Designing a minibinder against heterodisulfide reductase subunit C

The target is H(2):CoB-CoM heterodisulfide,ferredoxin reductase subunit C from Methanothermobacter marburgensis: TLLQREENIIRKGNIDKEFSEKIKAAGGDSLEYCFQCGTCTGSCPSGRRTPYRVRQIIRKANVGLKDEIISDPTLWMCTTCYSCQERCPRKVKIVDVVKLARNEAAKAGFMAPAHKAVGSFVIKTGHGVPINDATMELRKAVGLGELPPTTHQFPEALEEVQKIIKATGFDQLIGYNWETGELE

The starting binder has 92 residues: PPRILKGPEEDGEERLTAYVILNPDGTLDLLVVDEHGDEEPWQPQIRFETERDMEEFLRDLPPYEREHHLRILERLADRSPRVRRVVERVRA

Modelled complex:
């Protein structure tokens, strides 16, 4: 049976409509078109090997079940391959919603350590990965794009990236310590 | 003991089963299951303190989902005046 145990029953006070509206306002407005068909979950390669079920993420975002999403460790199992989004018959921007949910989870302290490490490399170098062959696969995993060689050649560009990072608060989000270069 | 109202599993274009639980303390739960879907509920189980809270939840749903919920709940309306009131007030 799918009837929930008492402690797992959601109360109206646990519904955060502001969270749902925040995701919609930040580019996730396509959420409203979802009709819960499950094509996304069925297309997801991560869901075949893990408990990750992207349909549920979309449903919870629509309802406003913030705590259920941001504390779910499977949120970080999306590989950003975009298969679900490409195949959605209602053109829901599913991966974009997942990324927005991840941003909220990171603000609440649930960001996975590997993603924080990539963020620290962006702060230190202006690039999404360290400048070596061993880290190229991590760069692709977080969707930071190709390494722009110009920030290494032009220290002034690195300073501009670091100013933007501080202005947006990304350093505080990942726990970067500018004096030590370490994550807290 | 709680009174559980269970709607039909499927009627052609719908594969959804609604469970409305009328609790002794006056609260009511809504759970919706896609009997042929994944193992997670289509609509997670939510407990509402009052009929008005359930009405507000339904009104806040996107229109397509609101209509789906109302159609499912209408099949339970003859079995509970509380469910009938909620559906009628949301549709009004």
């Amino acid at each position: 049976t799918l009837l929930q145990r008492e402690e797992n029953i959601i109360r109206k006070g646990n519904i955060d409509k502001e969270f749902s509206e925040k995701i919609k306002a930040a580019g996730g407005d396509s959420l409203e078109y979802c009709f819960q068909c499950g094509t996304c979950t069925g297309s997801c390669p991560s869901g075949r090997r893990t408990p990750y079920r992207v349909r549920q993420i979309i449903r919870k975002a629509n309802v406003g079940l913030k705590d259920e999403i941001i504390s779910d460790p499977t949120l970080w199992m999306c590989t950003t391959c975009y298969s679900c989004q490409e195949r959605c018959p209602r053109k829901v921007k599913i991966v974009d919603v997942v990324k927005l949910a991840r941003n909220e989870a990171a603000k609440a302290g649930f960001m996975a350590p590997a993603h924080k490490a990539v963020g620290s490399f962006v702060i230190k170098t202006g690039h999404g990965v360290p400048i070596n062959d061993a880290t190229m696969e991590l760069r692709k995993a977080v969707g930071l794009g190709e390494l722009p060689p110009t920030t290494h050649q032009f220290p002034e560009a690195l300073e501009e990236v670091q100013k933007i990072i501080k202005a947006t608060g990304f350093d505080q989000l990942i726990g970067y310590n500018w004096e030590t270069g370490e994550l807290e | 003991p709680p009174r559980i109202l269970k709607g039909p599993e499927e009627d052609g274009e719908e594969r959804l089963t609604a469970y409305v639980i009328l609790n002794p303390d006056g609260t009511l739960d809504l759970l919706v299951v896609d009997e042929h879907g994944d193992e997670e509920p289509w609509q997670p189980q939510i407990r509402f303190e009052t009929e008005r809270d359930m009405e507000e939840f339904l009104r806040d749903l996107p229109p397509y989902e609101r209509e789906h919920h109302l159609r499912i709940l209408e099949r339970l309306a003859d079995r509970s005046p509380r469910v009938r009131r909620v559906v009628e007030r949301v549709r009004a």

At the outset, the binder's fourth strand pairs with a target strand, Gln45 and Arg47 making backbone hydrogen bonds to target Ile10. The binder's third strand covers target Leu2 and Leu3, while acidic residues on its helices meet target Lys12, Lys17 and Arg59. All structures and effects on binding here are computed predictions, not measurements. Each variant is built on and compared with the incumbent, the best design so far.

1. Would you expect V33I, Q43V, Q45N and H69L to loosen the binder's hold? Yes, the predicted hold is far looser. Binder Gln43 normally hydrogen-bonds to target Arg59, and binder Gln45 to the backbone of target Gln4. Valine has no polar side chain and asparagine has less reach, but the variant cannot be placed reliably, so the cause is uncertain.

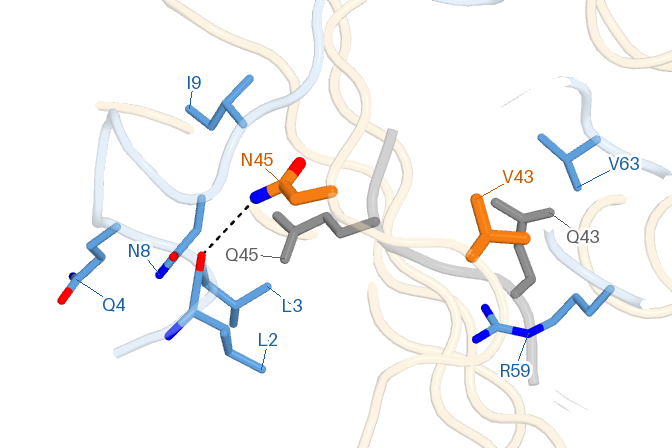
Q45N and Q43V near target Gln4, Ile9 and Arg59, with old side chains gray, new ones orange and target residues blue. In every panel, a dashed line is a polar contact in that particular model; the text counts only contacts that most of the models share.

2. Is the E40S, W42D, Q45L and R47W variant predicted to bind more strongly? No, it appears far weaker, with no dependable binding geometry. It removes the side chains that pack against target Gln36, hydrogen-bond to Gln4 and form a salt bridge with Glu6; any of these could matter.

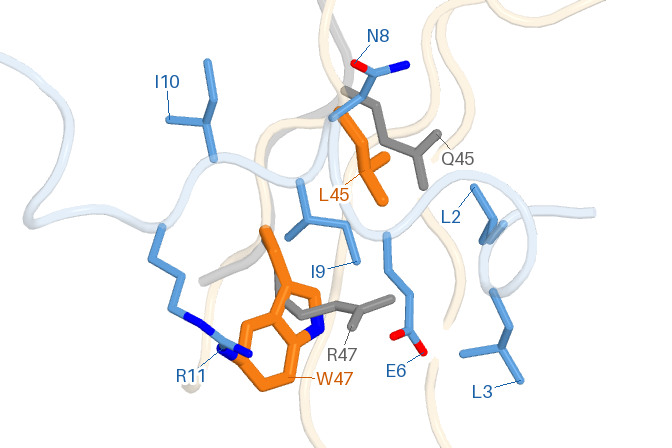
Q45L and R47W beside target Glu6, Ile9 and Arg11.

3. Do E39M, E40T, Q43Y and E49W weaken the modelled interaction? Yes, they weaken it. Binder Met39 lies against the target's N-terminus, and binder Tyr43 hydrogen-bonds to target Gln56 where glutamine reached Arg59. However, the binder shifts, parting its Trp42 from target Gln36 and its Ile46 from target Ile10, which may outweigh the gains.

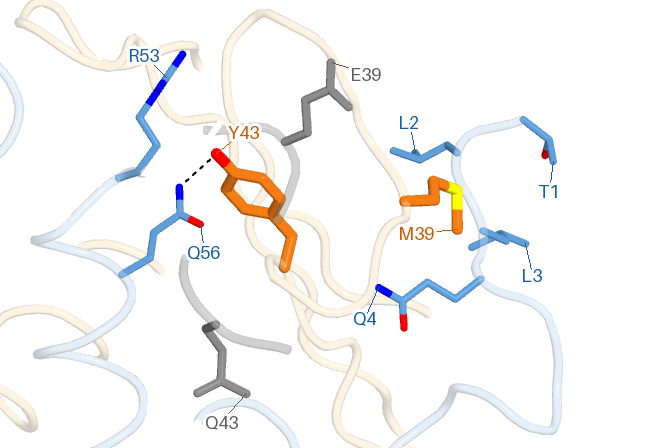
Q43Y and E39M near target Leu2, Gln4 and Gln56, with the old binder overlaid on the new pose.

4. Would you expect Q45E alone to loosen the hold? Yes, it is predicted to loosen. Binder Glu45 still touches target Ile9, but the hydrogen bonds to target Gln4 and Ile10 disappear as the binder moves. Glutamate lacks glutamine's amide donor, which may help anchor this strand.

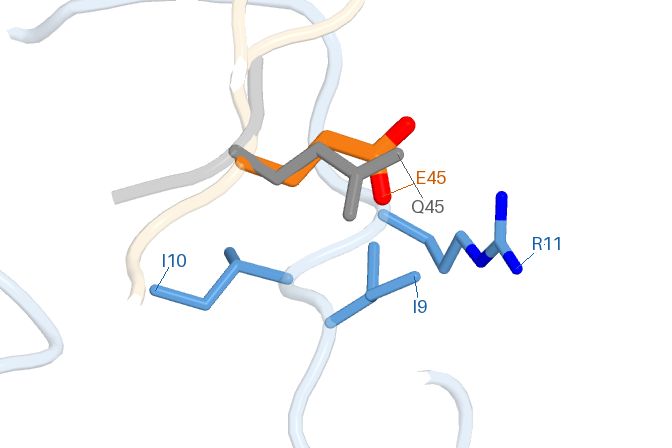
Q45E beside target Ile9, Ile10 and Arg11, with the old binder overlaid on the new pose.

5. Is the E9D, Q43E and Q45E variant predicted to bind more strongly? No, it appears much weaker and has no trustworthy placement. Both hydrogen-bonding glutamines become acids. Q45E, unfavorable alone, probably contributes.

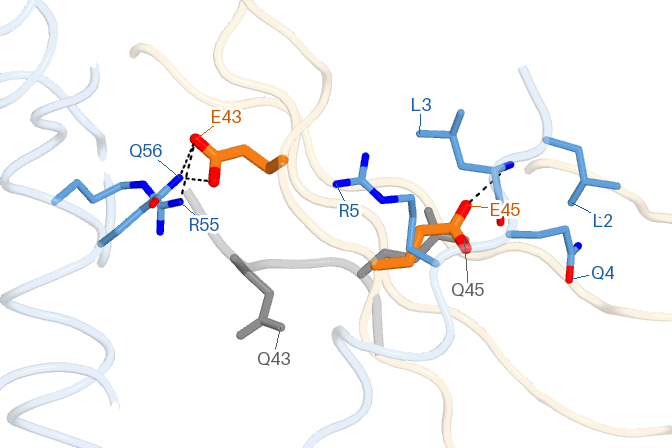
Q45E and Q43E near target Gln4, Arg5 and Arg55, with the old binder superimposed.

6. Do V33I, E40L and R47L weaken the computed interaction? Yes, severely, leaving the binder's position uncertain. Leucine cannot reproduce the salt bridge from binder Arg47 to target Glu6, although the added bulk at binder position 33, beside target Leu2, might also interfere.

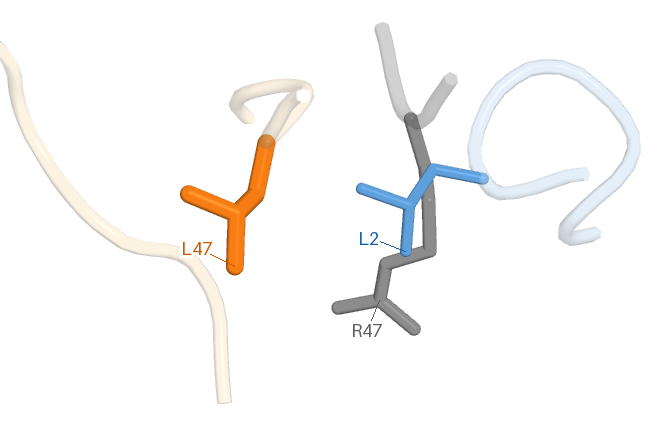
R47L and target Leu2, with the old binder superimposed.

7. Would you expect E14N to loosen the hold? No, the predicted hold tightens greatly, and this variant becomes the incumbent. Binder Glu14 has no steady contact, and Asn14 only grazes target Phe35, Gln36 and Arg59. The benefit seems to come from repositioning: binder Leu16 and Asp34 settle against target Arg59, and Asp34 forms a salt bridge with target Arg55. In exchange, binder Trp42 leaves target Gln36 and binder Gln43 releases target Arg59.

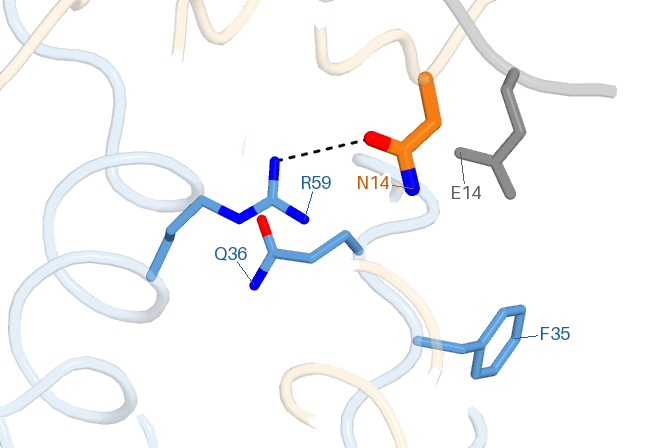
E14N near target Phe35, Gln36 and Arg59, with the old binder overlaid on the new pose.

8. Is the L16Y, R47L and D60Q variant predicted to bind more strongly? No, it appears far weaker. Binder Tyr16 adds a hydrogen bond to target Arg59, and binder Leu47 keeps the strand pairing. Yet the salt bridges to target Glu6 and Lys17 vanish, along with position 47's packing against target Ile9 and Arg11, plausibly the greater cost.

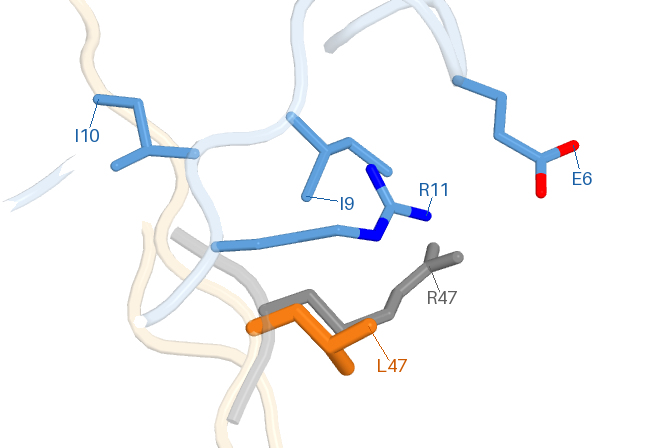
R47L beside target Glu6, Ile9, Ile10 and Arg11.

9. Do Q45D, E56R and Y64R weaken the modelled interaction? Yes, greatly, and no reliable complex emerges. In the incumbent, binder Glu56 pairs with target Lys12, which arginine would probably repel. The variant also shortens binder Gln45 and removes the aromatic ring lying against target Cys34, Phe35 and Gln36.

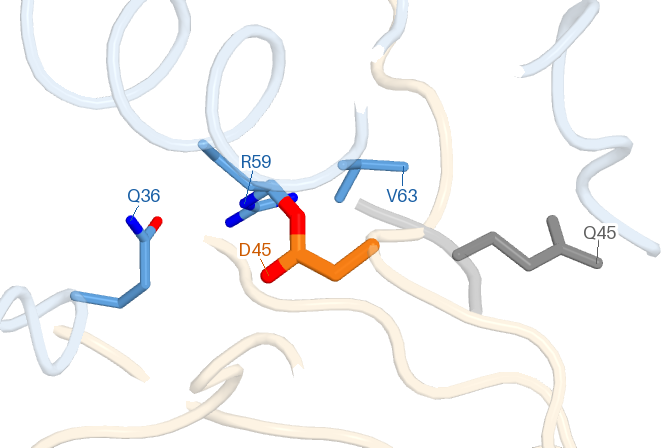
Q45D with target Gln36, Arg59 and Val63, the old binder superimposed.

10. Would you expect L31Y, F57M, P63K and E65D to loosen the hold? Yes, the computed hold is much looser. Binder Tyr31 gains a hydrogen bond to the backbone of target Leu2 but gives up Leu3. Binder Met57 merely brushes target Ile15, whereas phenylalanine covers both Ile15 and Val63. Binder Asp65 keeps the salt bridge to target Arg59, so poorer hydrophobic packing is a plausible explanation.

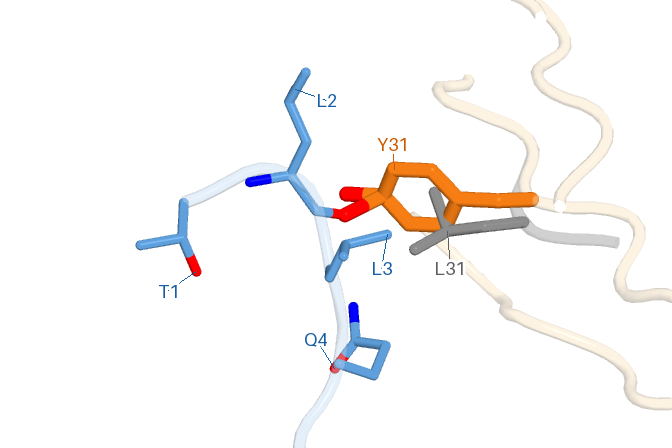
L31Y beside target Thr1 through Gln4.

11. Is the N14L, E40P, Q43T and Q45R variant predicted to bind more strongly? No, it appears weaker. Binder Leu14 meets target Gln36, and binder Arg45 preserves the strand pairing while hydrogen-bonding to the backbone of target Leu3 and Arg5 instead of Gln4. Binder Ile21 and Leu31 lose target Leu3, suggesting a poorer fit around the N-terminus.

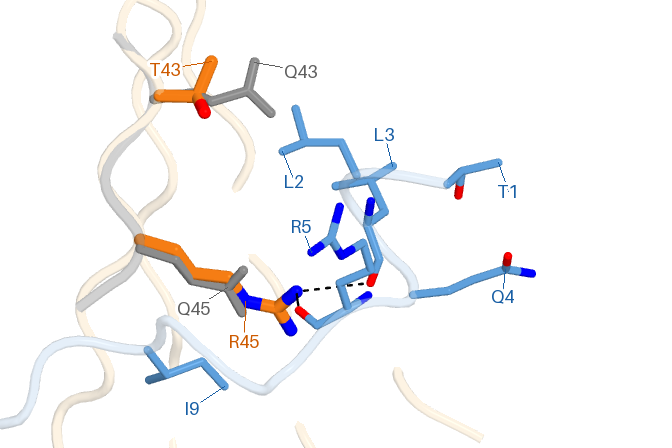
Q45R and Q43T near target Leu2, Leu3, Arg5 and Ile9.

12. Do H36F, Q43G, R47D and H68R weaken the predicted interaction? Yes, sharply, with no credible docking arrangement. Phenylalanine cannot make binder His36's hydrogen bonds to the backbone of target Gln36 and Cys37, and binder Asp47 could repel target Glu6. Neither effect is isolated.

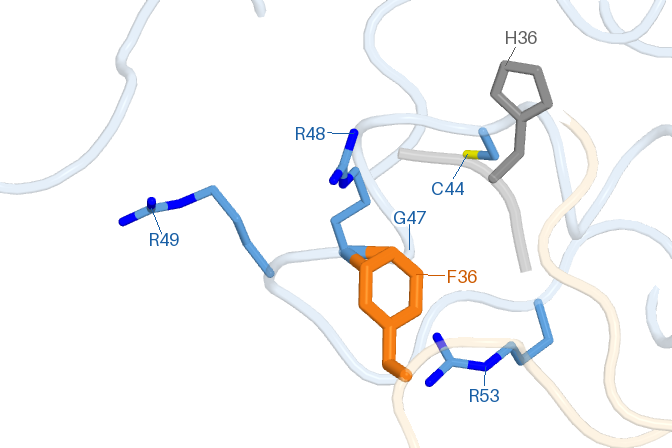
H36F near target Cys44, Arg48 and Arg53, with the old binder superimposed.

13. Would you expect P8E to loosen the hold? Yes, the modelled hold loosens. Neither residue makes steady contact with the target, so there is no direct explanation. Elsewhere, binder Ile21 and Asp53 lose their packing against target Leu3 and Lys12, respectively.

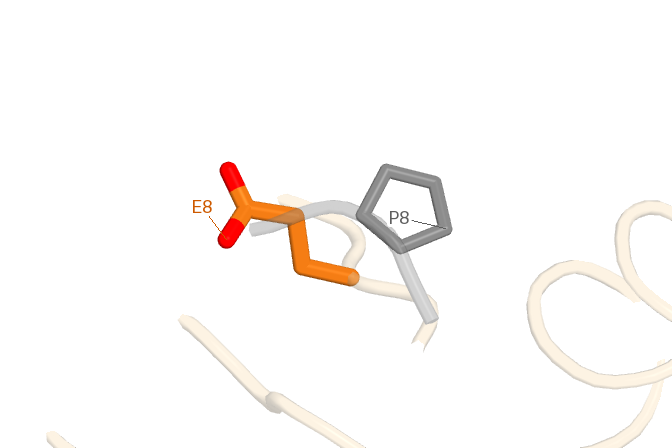
P8E, with no target residue close enough to draw.

14. Is the D29N, P44F and H68R variant predicted to bind more strongly? Yes, slightly, and it becomes the incumbent. Binder Phe44 reaches target Val63 as well as Leu65, which proline already touches. A larger hydrophobic side chain plausibly suits this patch, and binder Asn29 and Arg68 make little or no contact, but the three substitutions are not tested separately.

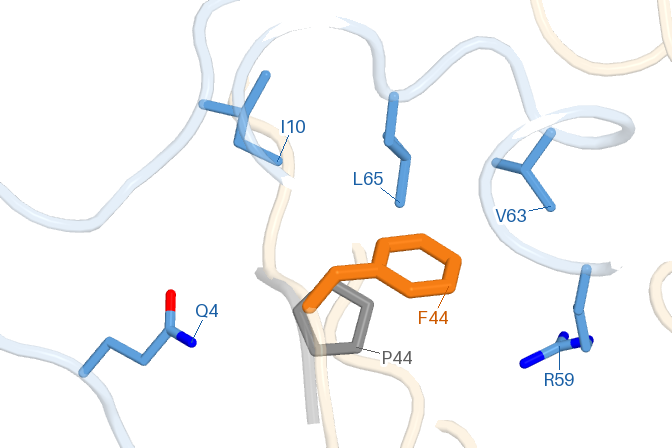
P44F near target Ile10, Val63 and Leu65.

15. Do I4V, P8E, T27S and Q43D weaken the computed interaction? No, it tightens slightly, and all four are kept. Binder Val4 rests more fully against target Leu3, while binder Asp43 loses glutamine's hydrogen bond to target Leu2. Binder Asn14 now hydrogen-bonds to target Arg59. Binder Glu8 and Ser27 have no steady target partners, and the contacts do not explain why P8E is tolerated here.

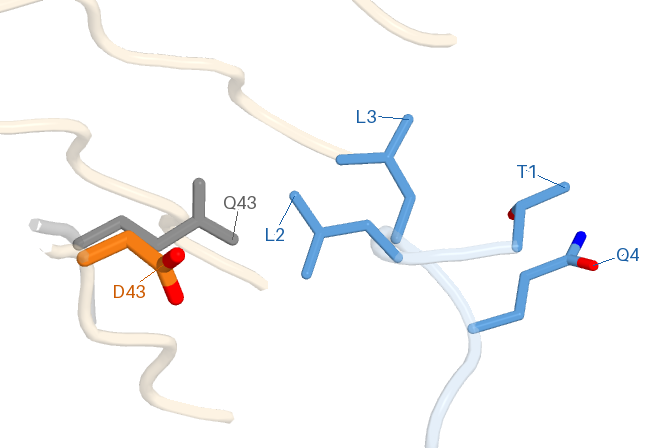
Q43D beside target Thr1 through Gln4.

The best design carries I4V, P8E, E14N, T27S, D29N, Q43D, P44F and H68R, and is predicted to bind far better than the start: PPRVLKGEEEDGENRLTAYVILNPDGSLNLLVVDEHGDEEPWDFQIRFETERDMEEFLRDLPPYERERHLRILERLADRSPRVRRVVERVRA

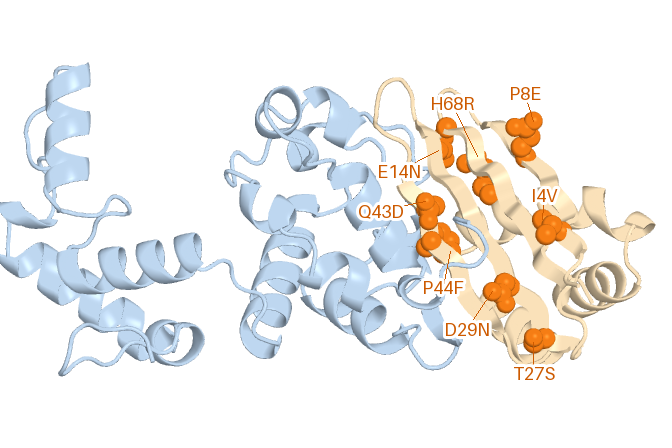
The final complex, with the target pale blue, the binder pale orange and substituted side chains as orange spheres.

The predictions favor a binder strand that pairs with target Ile10 and Lys12, with glutamine at binder position 45 and arginine at 47. Every variant replacing either fares worse, although only Q45E is tested alone. They also favor hydrophobic cover: binder Leu31 on target Leu2 and Leu3, and binder Phe44 and Phe57 across target Ile15, Val63 and Leu65.

The target's basic residues appear to suit acidic partners, with binder Asp34, Glu39 and Glu65 around target Arg55 and Arg59, and binder Glu56 and Asp60 at target Lys12 and Lys17. At binder position 14, however, neutral asparagine is strongly preferred to glutamate. Binder His36 and Tyr64 supply rings that both pack against and hydrogen-bond to the target's Phe35–Cys37 loop. The predictions argue against an acid at binder position 45, and against combinations that reverse salt-bridge charges or trade established packing for scattered new contacts.